# Fitting a nanobody to the strands of a DUF5666 protein

The target is a bacterial DUF5666 domain-containing protein: MKYLIAIVCVVFMWSAPSYAQHAHGGEKGPNGGPMEDVAGIDAELMTSGNKITINVFDPKTTKPVATKNFTAAVMIASGSTRETVTLAPQGDNSLQGDAKSPVTAGATITLTIKTADGQSGQAKFKK

The starting binder is a 120-residue nanobody: QWQLVESGGGLVQAGGSLRLSCTASGFTFPFDLMGWYRQTAGNEREWVALIFSDGLTTYADSVKGRFTISRDNAKNTVYLQMNSLKPEDTAVYYCTAILIREDKPIETYWGQGTPVTVSS

Structure prediction before any mutation:
């Protein structure tokens, strides 16, 4: 019984660190894109045509974080259409991939990310 | 009432195989992501594998090449084939299912967990 309460606390009572919450958490990142706190890092979304870029920063210092050993994908939802795109490390602190079509205004982009030290989460962005 | 039901865990010797399954019951819609996390005592749950509804898969580096995730959307079921098991794979394995809606927060559901023990 005490153990069930602790498990529920891990799932439901993990309210202080709202890392998976989307909505009103994002501020603009260093490159002017929307930014969300996820998996212990700050993820900044940039889109240009078909190209999707996630720039990664330390949430305390805003310094770039190396993405070499990160795993990431995005789901792009526009109306009833959904597309998933694997992101690969690009440059020093970025993850990048190409959608089949340009990312349209109003699309929801959901990042799934795992950091090099094993933290993971999801973050939601609106284009 | 909805629930995620895991099965297939147990005790196995190193080098052996197990197949986990997880069925979402009481849900009438496909999840955007389904998959598996695992947890050892005193640690946070860690990503093992996730699969999108279109079949795109993502794996933790520690399991790539040994584990294969798959799903059956018609049955609302996700599977994890675990081969070449190591003692380091010993954990409680949790099924997860994630629903992503444009006008709602991300909804994450968890199973109760199935223990996997890999003896050396």
């Amino acid at each position: 019984m005490k153990y069930l309460i602790a498990i529920v606390c891990v799932v439901f009572m993990w309210s202080a660190p709202s890392y998976a919450q989307h909505a009103h958490g994002g501020e603009k990142g260093p490159n002017g894109g929307p930014m969300e706190d996820v998996a212990g890092i700050d993820a900044e979304l940039m889109t240009s045509g078909n190209k999707i870029t996630i720039n990664v920063f330390d949430p305390k210092t805003t310094k770039p974080v190396a993405t070499k050993n990160f795993t990431a994908a995005v789901m792009i939802a526009s109306g009833s259409t959904r597309e998933t795109v694997t992101l690969a490390p690009q440059g020093d602190n970025s993850l990048q991939g190409d959608a089949k079509s340009p990312v349209t205004a109003g699309a929801t982009i959901t990042l799934t990310i795992k950091t090099a030290d094993g933290q993971s989460g999801q973050a939601k962005f609106k284009k | 009432q909805w629930q995620l039901v895991e099965s297939g865990g147990g005790l196995v010797q190193a080098g052996g195989s197990l197949r986990l399954s997880c069925t979402a019951s009481g849900f009438t819609f496909p999840f955007d992501l389904m998959g598996w996390y695992r947890q050892t005592a005193g640690n946070e749950r860690e990503w093992v594998a996730l699969i999108f509804s279109d079949g795109l898969t993502t794996y933790a580096d520690s399991v790539k090449g040994r584990f294969t995730i798959s799903r059956d959307n018609a049955k609302n079921t996700v599977y994890l084939q675990m081969n070449s098991l190591k003692p380091e794979d010993t954990a409680v394995y949790y099924c997860t299912a994630i629903l992503i809606r444009e006008d709602k927060p991300i909804e994450t559901y968890w199973g109760q967990g199935t223990p996997v023990t890999v003896s050396s």

The site lies mostly on strands, in the target stretches Thr71 to Thr86 and Thr108 to Lys124. It is rich in threonine and alanine, and also presents Met75 and the positively charged Arg82, Lys114 and Lys124. The nanobody meets it with all three CDR loops and part of its framework. Numbering is sequential along each chain, with no antibody scheme applied.

Every structure and every effect on binding here is a computed prediction, and none is measured. Each variant mutates the template, meaning the best binder so far, and is compared with it.

## CDR2 and CDR3 against the strands

Problem: What verdict would you give leucine in place of Phe52, in CDR2?

Solution: Very unfavourable; predicted binding drops sharply. The phenylalanine ring rests on the target's Ala73, Met75 and Thr84, whereas the leucine variant cannot be placed reliably. Leucine is also hydrophobic, so the ring's breadth and flatness probably matter.

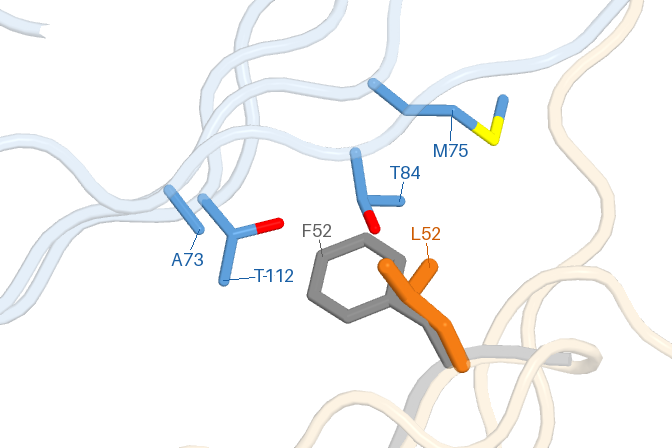
Leucine (orange) in place of Phe52 (gray), overlaid on the template's pose, with target Ala73, Met75 and Thr84 in blue. These views use one predicted model apiece and draw its polar contacts as dashes; the text goes by what most predictions agree on, which may be fewer bonds.

Problem: Where does the variant with phenylalanine in place of Asp54, in CDR2, land relative to the template?

Solution: Far below it in predicted binding. Asp54 lies against target Thr84 and hydrogen-bonds to it. A bulky ring cannot supply that bond, which may be why no convincing complex emerges.

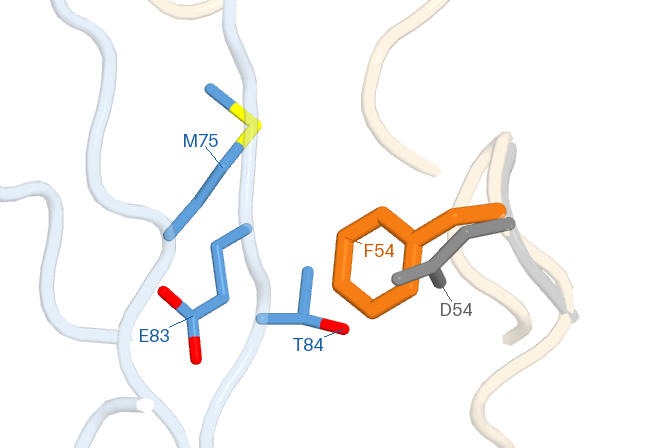
Phenylalanine in place of Asp54, overlaid on the template's pose near target Met75, Glu83 and Thr84.

Problem: Would valine in place of Ile106, in CDR3, leave the nanobody binding any differently?

Solution: Yes, it is expected to bind much more weakly. Ile106 nestles against target Gln122 and Lys124, and with valine the binding arrangement becomes uncertain. Isoleucine's extra carbon may be needed to reach the hydrocarbon stems of those side chains.

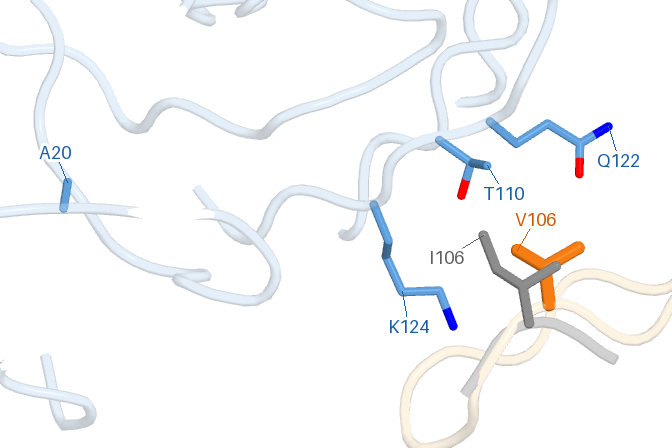
Valine in place of Ile106, with target Thr110, Gln122 and Lys124.

Problem: Does valine in place of Leu56, in CDR2, impair binding?

Solution: No, it improves predicted binding, and this variant becomes the template. Valine sits against target Thr84 as leucine does, while the nanobody shifts and its Asp54 stops packing on that threonine. The compact side chain may allow a better seating, though the contacts alone do not explain the gain.

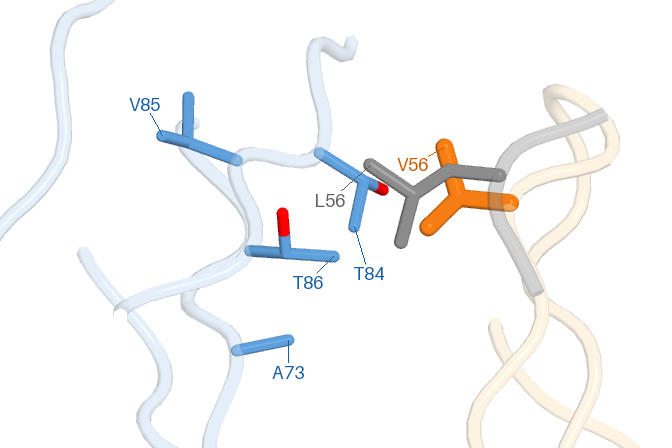
Valine in place of Leu56, with target Ala73, Thr84 and Thr86.

Problem: Can you tell whether serine in place of Val56 tends to improve or spoil binding?

Solution: It is predicted to spoil it badly. Valine offers target Thr84 a nonpolar surface, while the serine variant finds no dependable position. Serine is probably too small or too polar to do the job of valine or leucine.

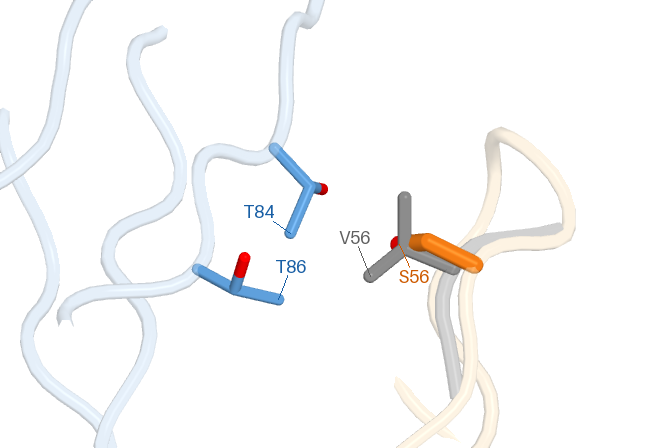
Serine in place of Val56, overlaid on the template's pose near target Thr84 and Thr86.

Problem: How would you judge aspartate in place of Ser53, in CDR2, together with glycine in place of Lys104, in CDR3?

Solution: Favourable; computed binding goes up, and both mutations enter the template. Ser53 has no stable partner, but Asp53 forms a salt bridge with target Arg82. Gly104 keeps the hydrogen bond to target Lys124, which runs through the backbone. As the nanobody shifts, its Leu33 gains packing on target Thr112 and its Phe52 leaves target Met75. Adding a negative charge and removing a positive one could each suit this basic site, so neither mutation gets sole credit.

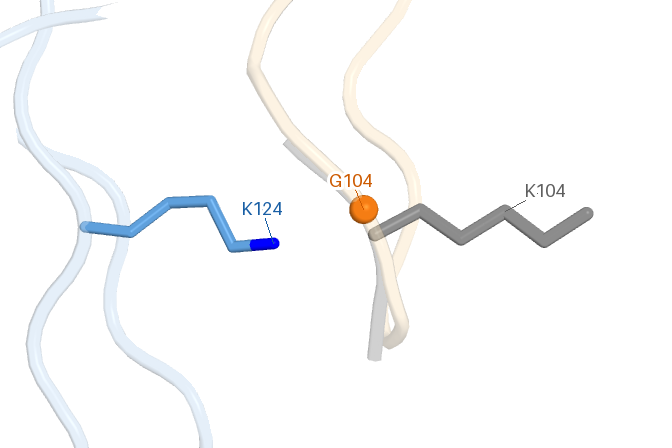
Glycine in place of Lys104, with target Lys124.

## Along CDR3 and the flank of CDR2

Problem: Where does histidine in place of Ile100, in CDR3, put the nanobody relative to the template?

Solution: Far below it in modelled binding. Both side chains lie on target Met75 and Thr110, although the pose shifts. The unchanged partners do not explain the drop; perhaps a polar ring suits methionine's greasy surface less well.

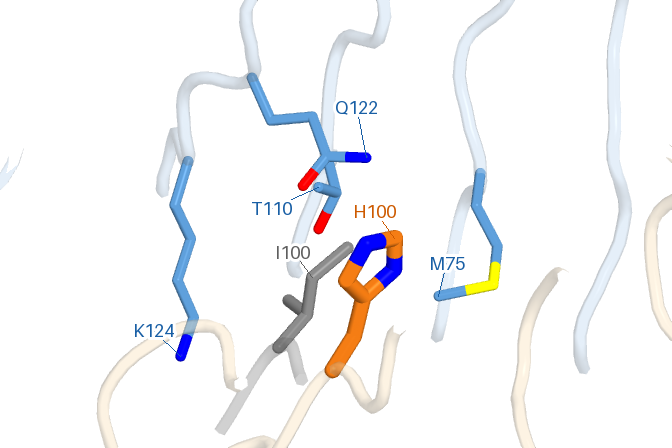
Histidine in place of Ile100, with target Met75 and Thr110.

Problem: Would aspartate in place of Val56 and serine in place of Thr58, both in CDR2, change binding?

Solution: Yes, predicted binding is much weaker. In the template, Val56 leans on target Thr84 and Thr58 grazes target Thr71 and Ala73; the variant has no trustworthy fit. Losing nonpolar surface at position 56 would agree with the serine result there, but either mutation could contribute.

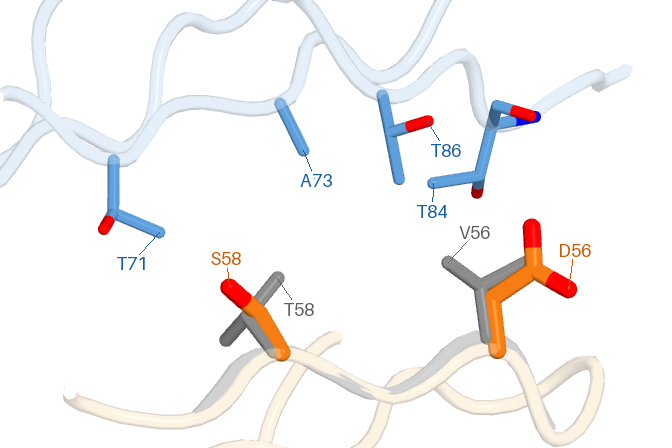
Aspartate in place of Val56 and serine in place of Thr58, overlaid on the template's pose near target Thr71, Ala73 and Thr84.

Problem: Does alanine in place of Ile106, in CDR3, impair binding?

Solution: Yes, computed binding is severely impaired. The complex is no longer well defined, and a lone methyl group seems unlikely to reproduce isoleucine's packing on target Gln122 and Lys124.

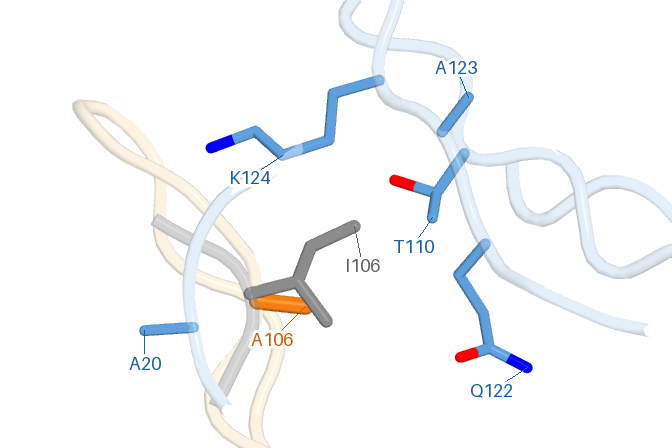
Alanine in place of Ile106, overlaid on the template's pose near target Gln122, Ala123 and Lys124.

Problem: Would you say lysine in place of Ile106 tends to improve or spoil binding?

Solution: It is expected to spoil it greatly, again leaving the nanobody's placement uncertain. Lysine is long but unbranched, and would bring positive charge near target Lys124. Alongside valine and alanine, this suggests that the position needs the right nonpolar shape as well as reach.

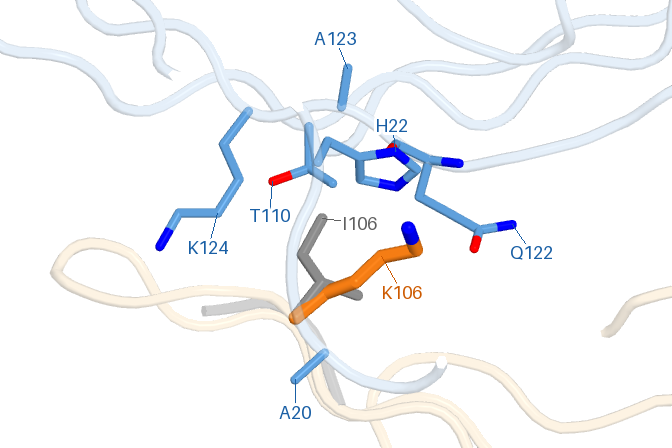
Lysine in place of Ile106, overlaid on the template's pose near target Thr110, Gln122 and Lys124.

Problem: What is your verdict on asparagine in place of Ile98 with glutamine in place of Pro105, both in CDR3?

Solution: Very unfavourable; predicted binding falls steeply. Ile98 only brushes target Gln122 and Pro105 has no lasting contact, yet the variant cannot be positioned with confidence. The contacts explain little here. One or both residues may support the loop's shape, as proline can by restricting the backbone.

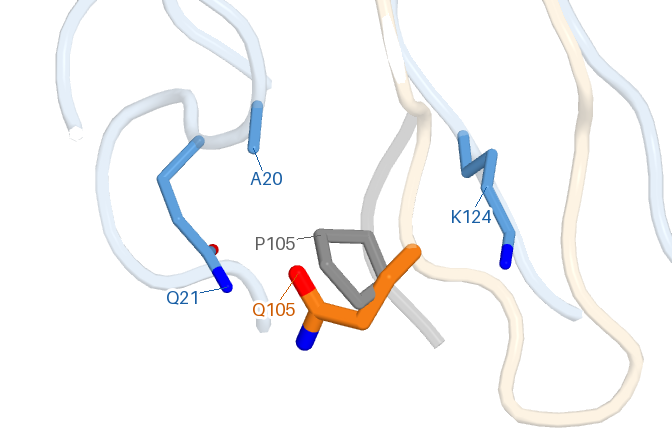
Glutamine in place of Pro105, overlaid on the template's pose near target Ala20, Gln21 and Lys124.

## Around target Ala73, Thr84 and Thr112

Problem: Where does the variant with leucine in place of Thr58, in CDR2, land?

Solution: Far above the template in predicted binding, so it takes over that role. Threonine merely skims target Thr71 and Ala73, whereas leucine, with a shift in pose, settles onto target Thr71, Ala72, Ala73 and Thr112. The larger hydrophobic side chain plausibly fills the space over these short, methyl-bearing residues.

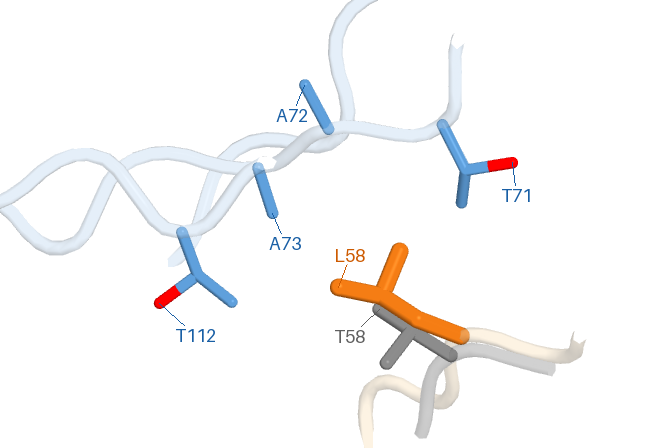
Leucine in place of Thr58, with target Thr71, Ala72, Ala73 and Thr112.

Problem: Would the nanobody bind differently with histidine in place of Leu33, in CDR1, and leucine in place of Asp54, in CDR2?

Solution: Yes, far more weakly, by prediction. Leu33's packing on target Thr112 gives way to glancing contacts with target Thr112 and Gln122. Leu54 loses the hydrogen bond to target Thr84 and only grazes target Arg82, Glu83 and Thr84. The binder's Phe52 gains packing on target Thr112, apparently without compensating. The lost bond echoes the Phe54 variant, but these two mutations cannot be separated.

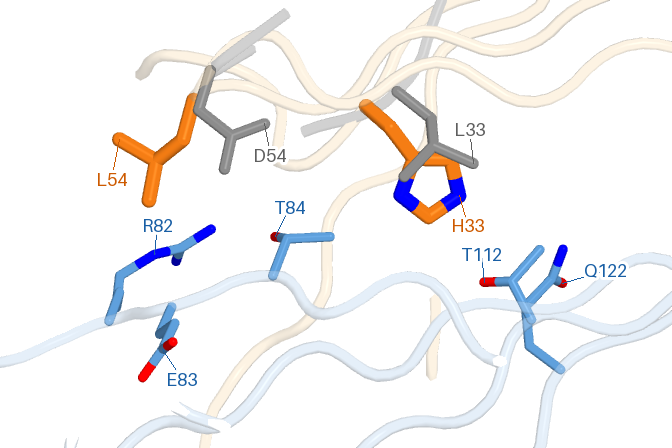
Histidine in place of Leu33 and leucine in place of Asp54, with target Arg82, Thr84, Thr112 and Gln122.

## Around target Gln122

Problem: Does tyrosine in place of the binder's Thr108, in CDR3, impair binding?

Solution: No; modelled binding is left about the same, and the template stays. The threonine has no regular partner, while tyrosine lies against target Phe12 and Gln122 and hydrogen-bonds to the latter. The binder's Leu33 loses its packing on target Thr112, which may offset those gains.

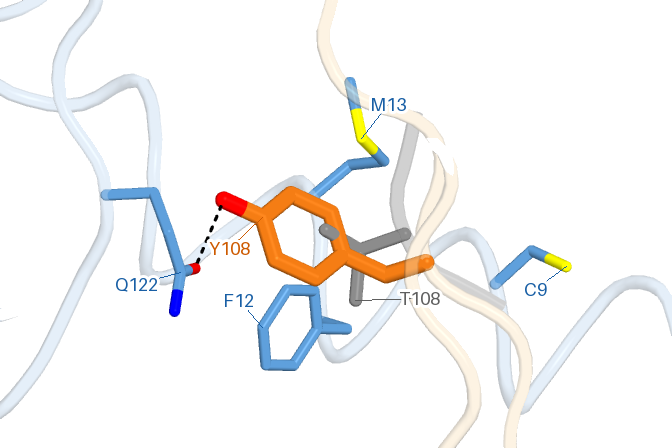
Tyrosine in place of the binder's Thr108, with target Phe12 and Gln122.

Problem: Does glutamate in place of Ile98, in CDR3, tend to improve or spoil binding?

Solution: It seems to do neither in the prediction, and is not carried forward. A faint contact with target Gln122 becomes a hydrogen bond, and the pose shifts. The binder's Glu46 gains a salt bridge to target Lys114, while its Trp47 and Glu102 gain backbone hydrogen bonds to target Lys114 and Thr108, respectively. In exchange, its Leu33 and Trp47 lose packing on target Thr112, and its Tyr37 loses a hydrogen bond to target Ser120. Gains and losses appear to balance.

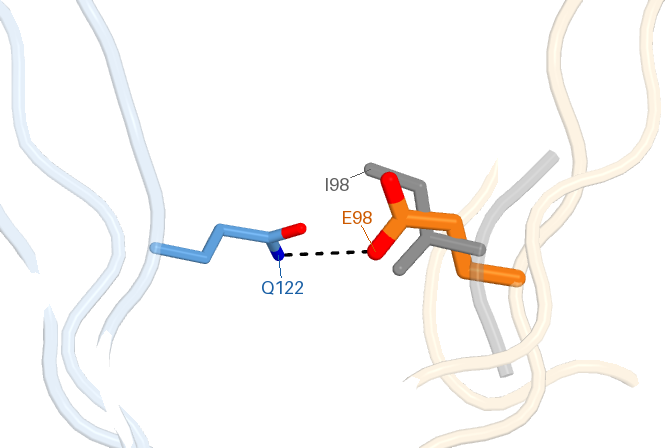
Glutamate in place of Ile98, with target Gln122.

## The whole interface

The best design carries Asp53, Val56, Leu58 and Gly104. It has a confidently modelled interface and is predicted to bind far better than the starting nanobody.

Its sequence is: QWQLVESGGGLVQAGGSLRLSCTASGFTFPFDLMGWYRQTAGNEREWVALIFDDGVTLYADSVKGRFTISRDNAKNTVYLQMNSLKPEDTAVYYCTAILIREDGPIETYWGQGTPVTVSS

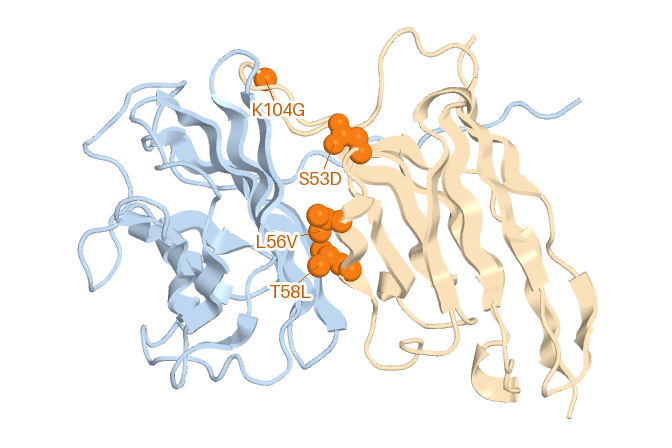
The final complex, with the target pale blue, the binder pale orange and side chains that differ from the start as orange spheres.

The predictions favour well-fitted nonpolar side chains across the target's strands. These are leucine at binder position 58 over target Thr71 to Ala73 and Thr112, phenylalanine at 52 and valine at 56 by target Thr84, isoleucine at 100 on target Met75 and Thr110, and isoleucine at 106 against target Gln122 and Lys124. The binder's Leu33 and its untested framework Trp47 add further packing.

Polar contacts complete the modelled interface. The binder's Asp32 and Asp53 pair with target Arg82, its Asp54 and Tyr37 hydrogen-bond to target Thr84 and Ser120, respectively, and its Arg101, Glu102 and Gly104 make backbone hydrogen bonds with target Lys124. The benefit of Asp53 and Gly104 is seen only as a pair.

The predictions argue against leucine at 52, large hydrophobic residues at 54, small polar ones at 56, histidine at 100, and shorter or positively charged ones at 106. They favour filling loose packing while keeping the existing contacts in place.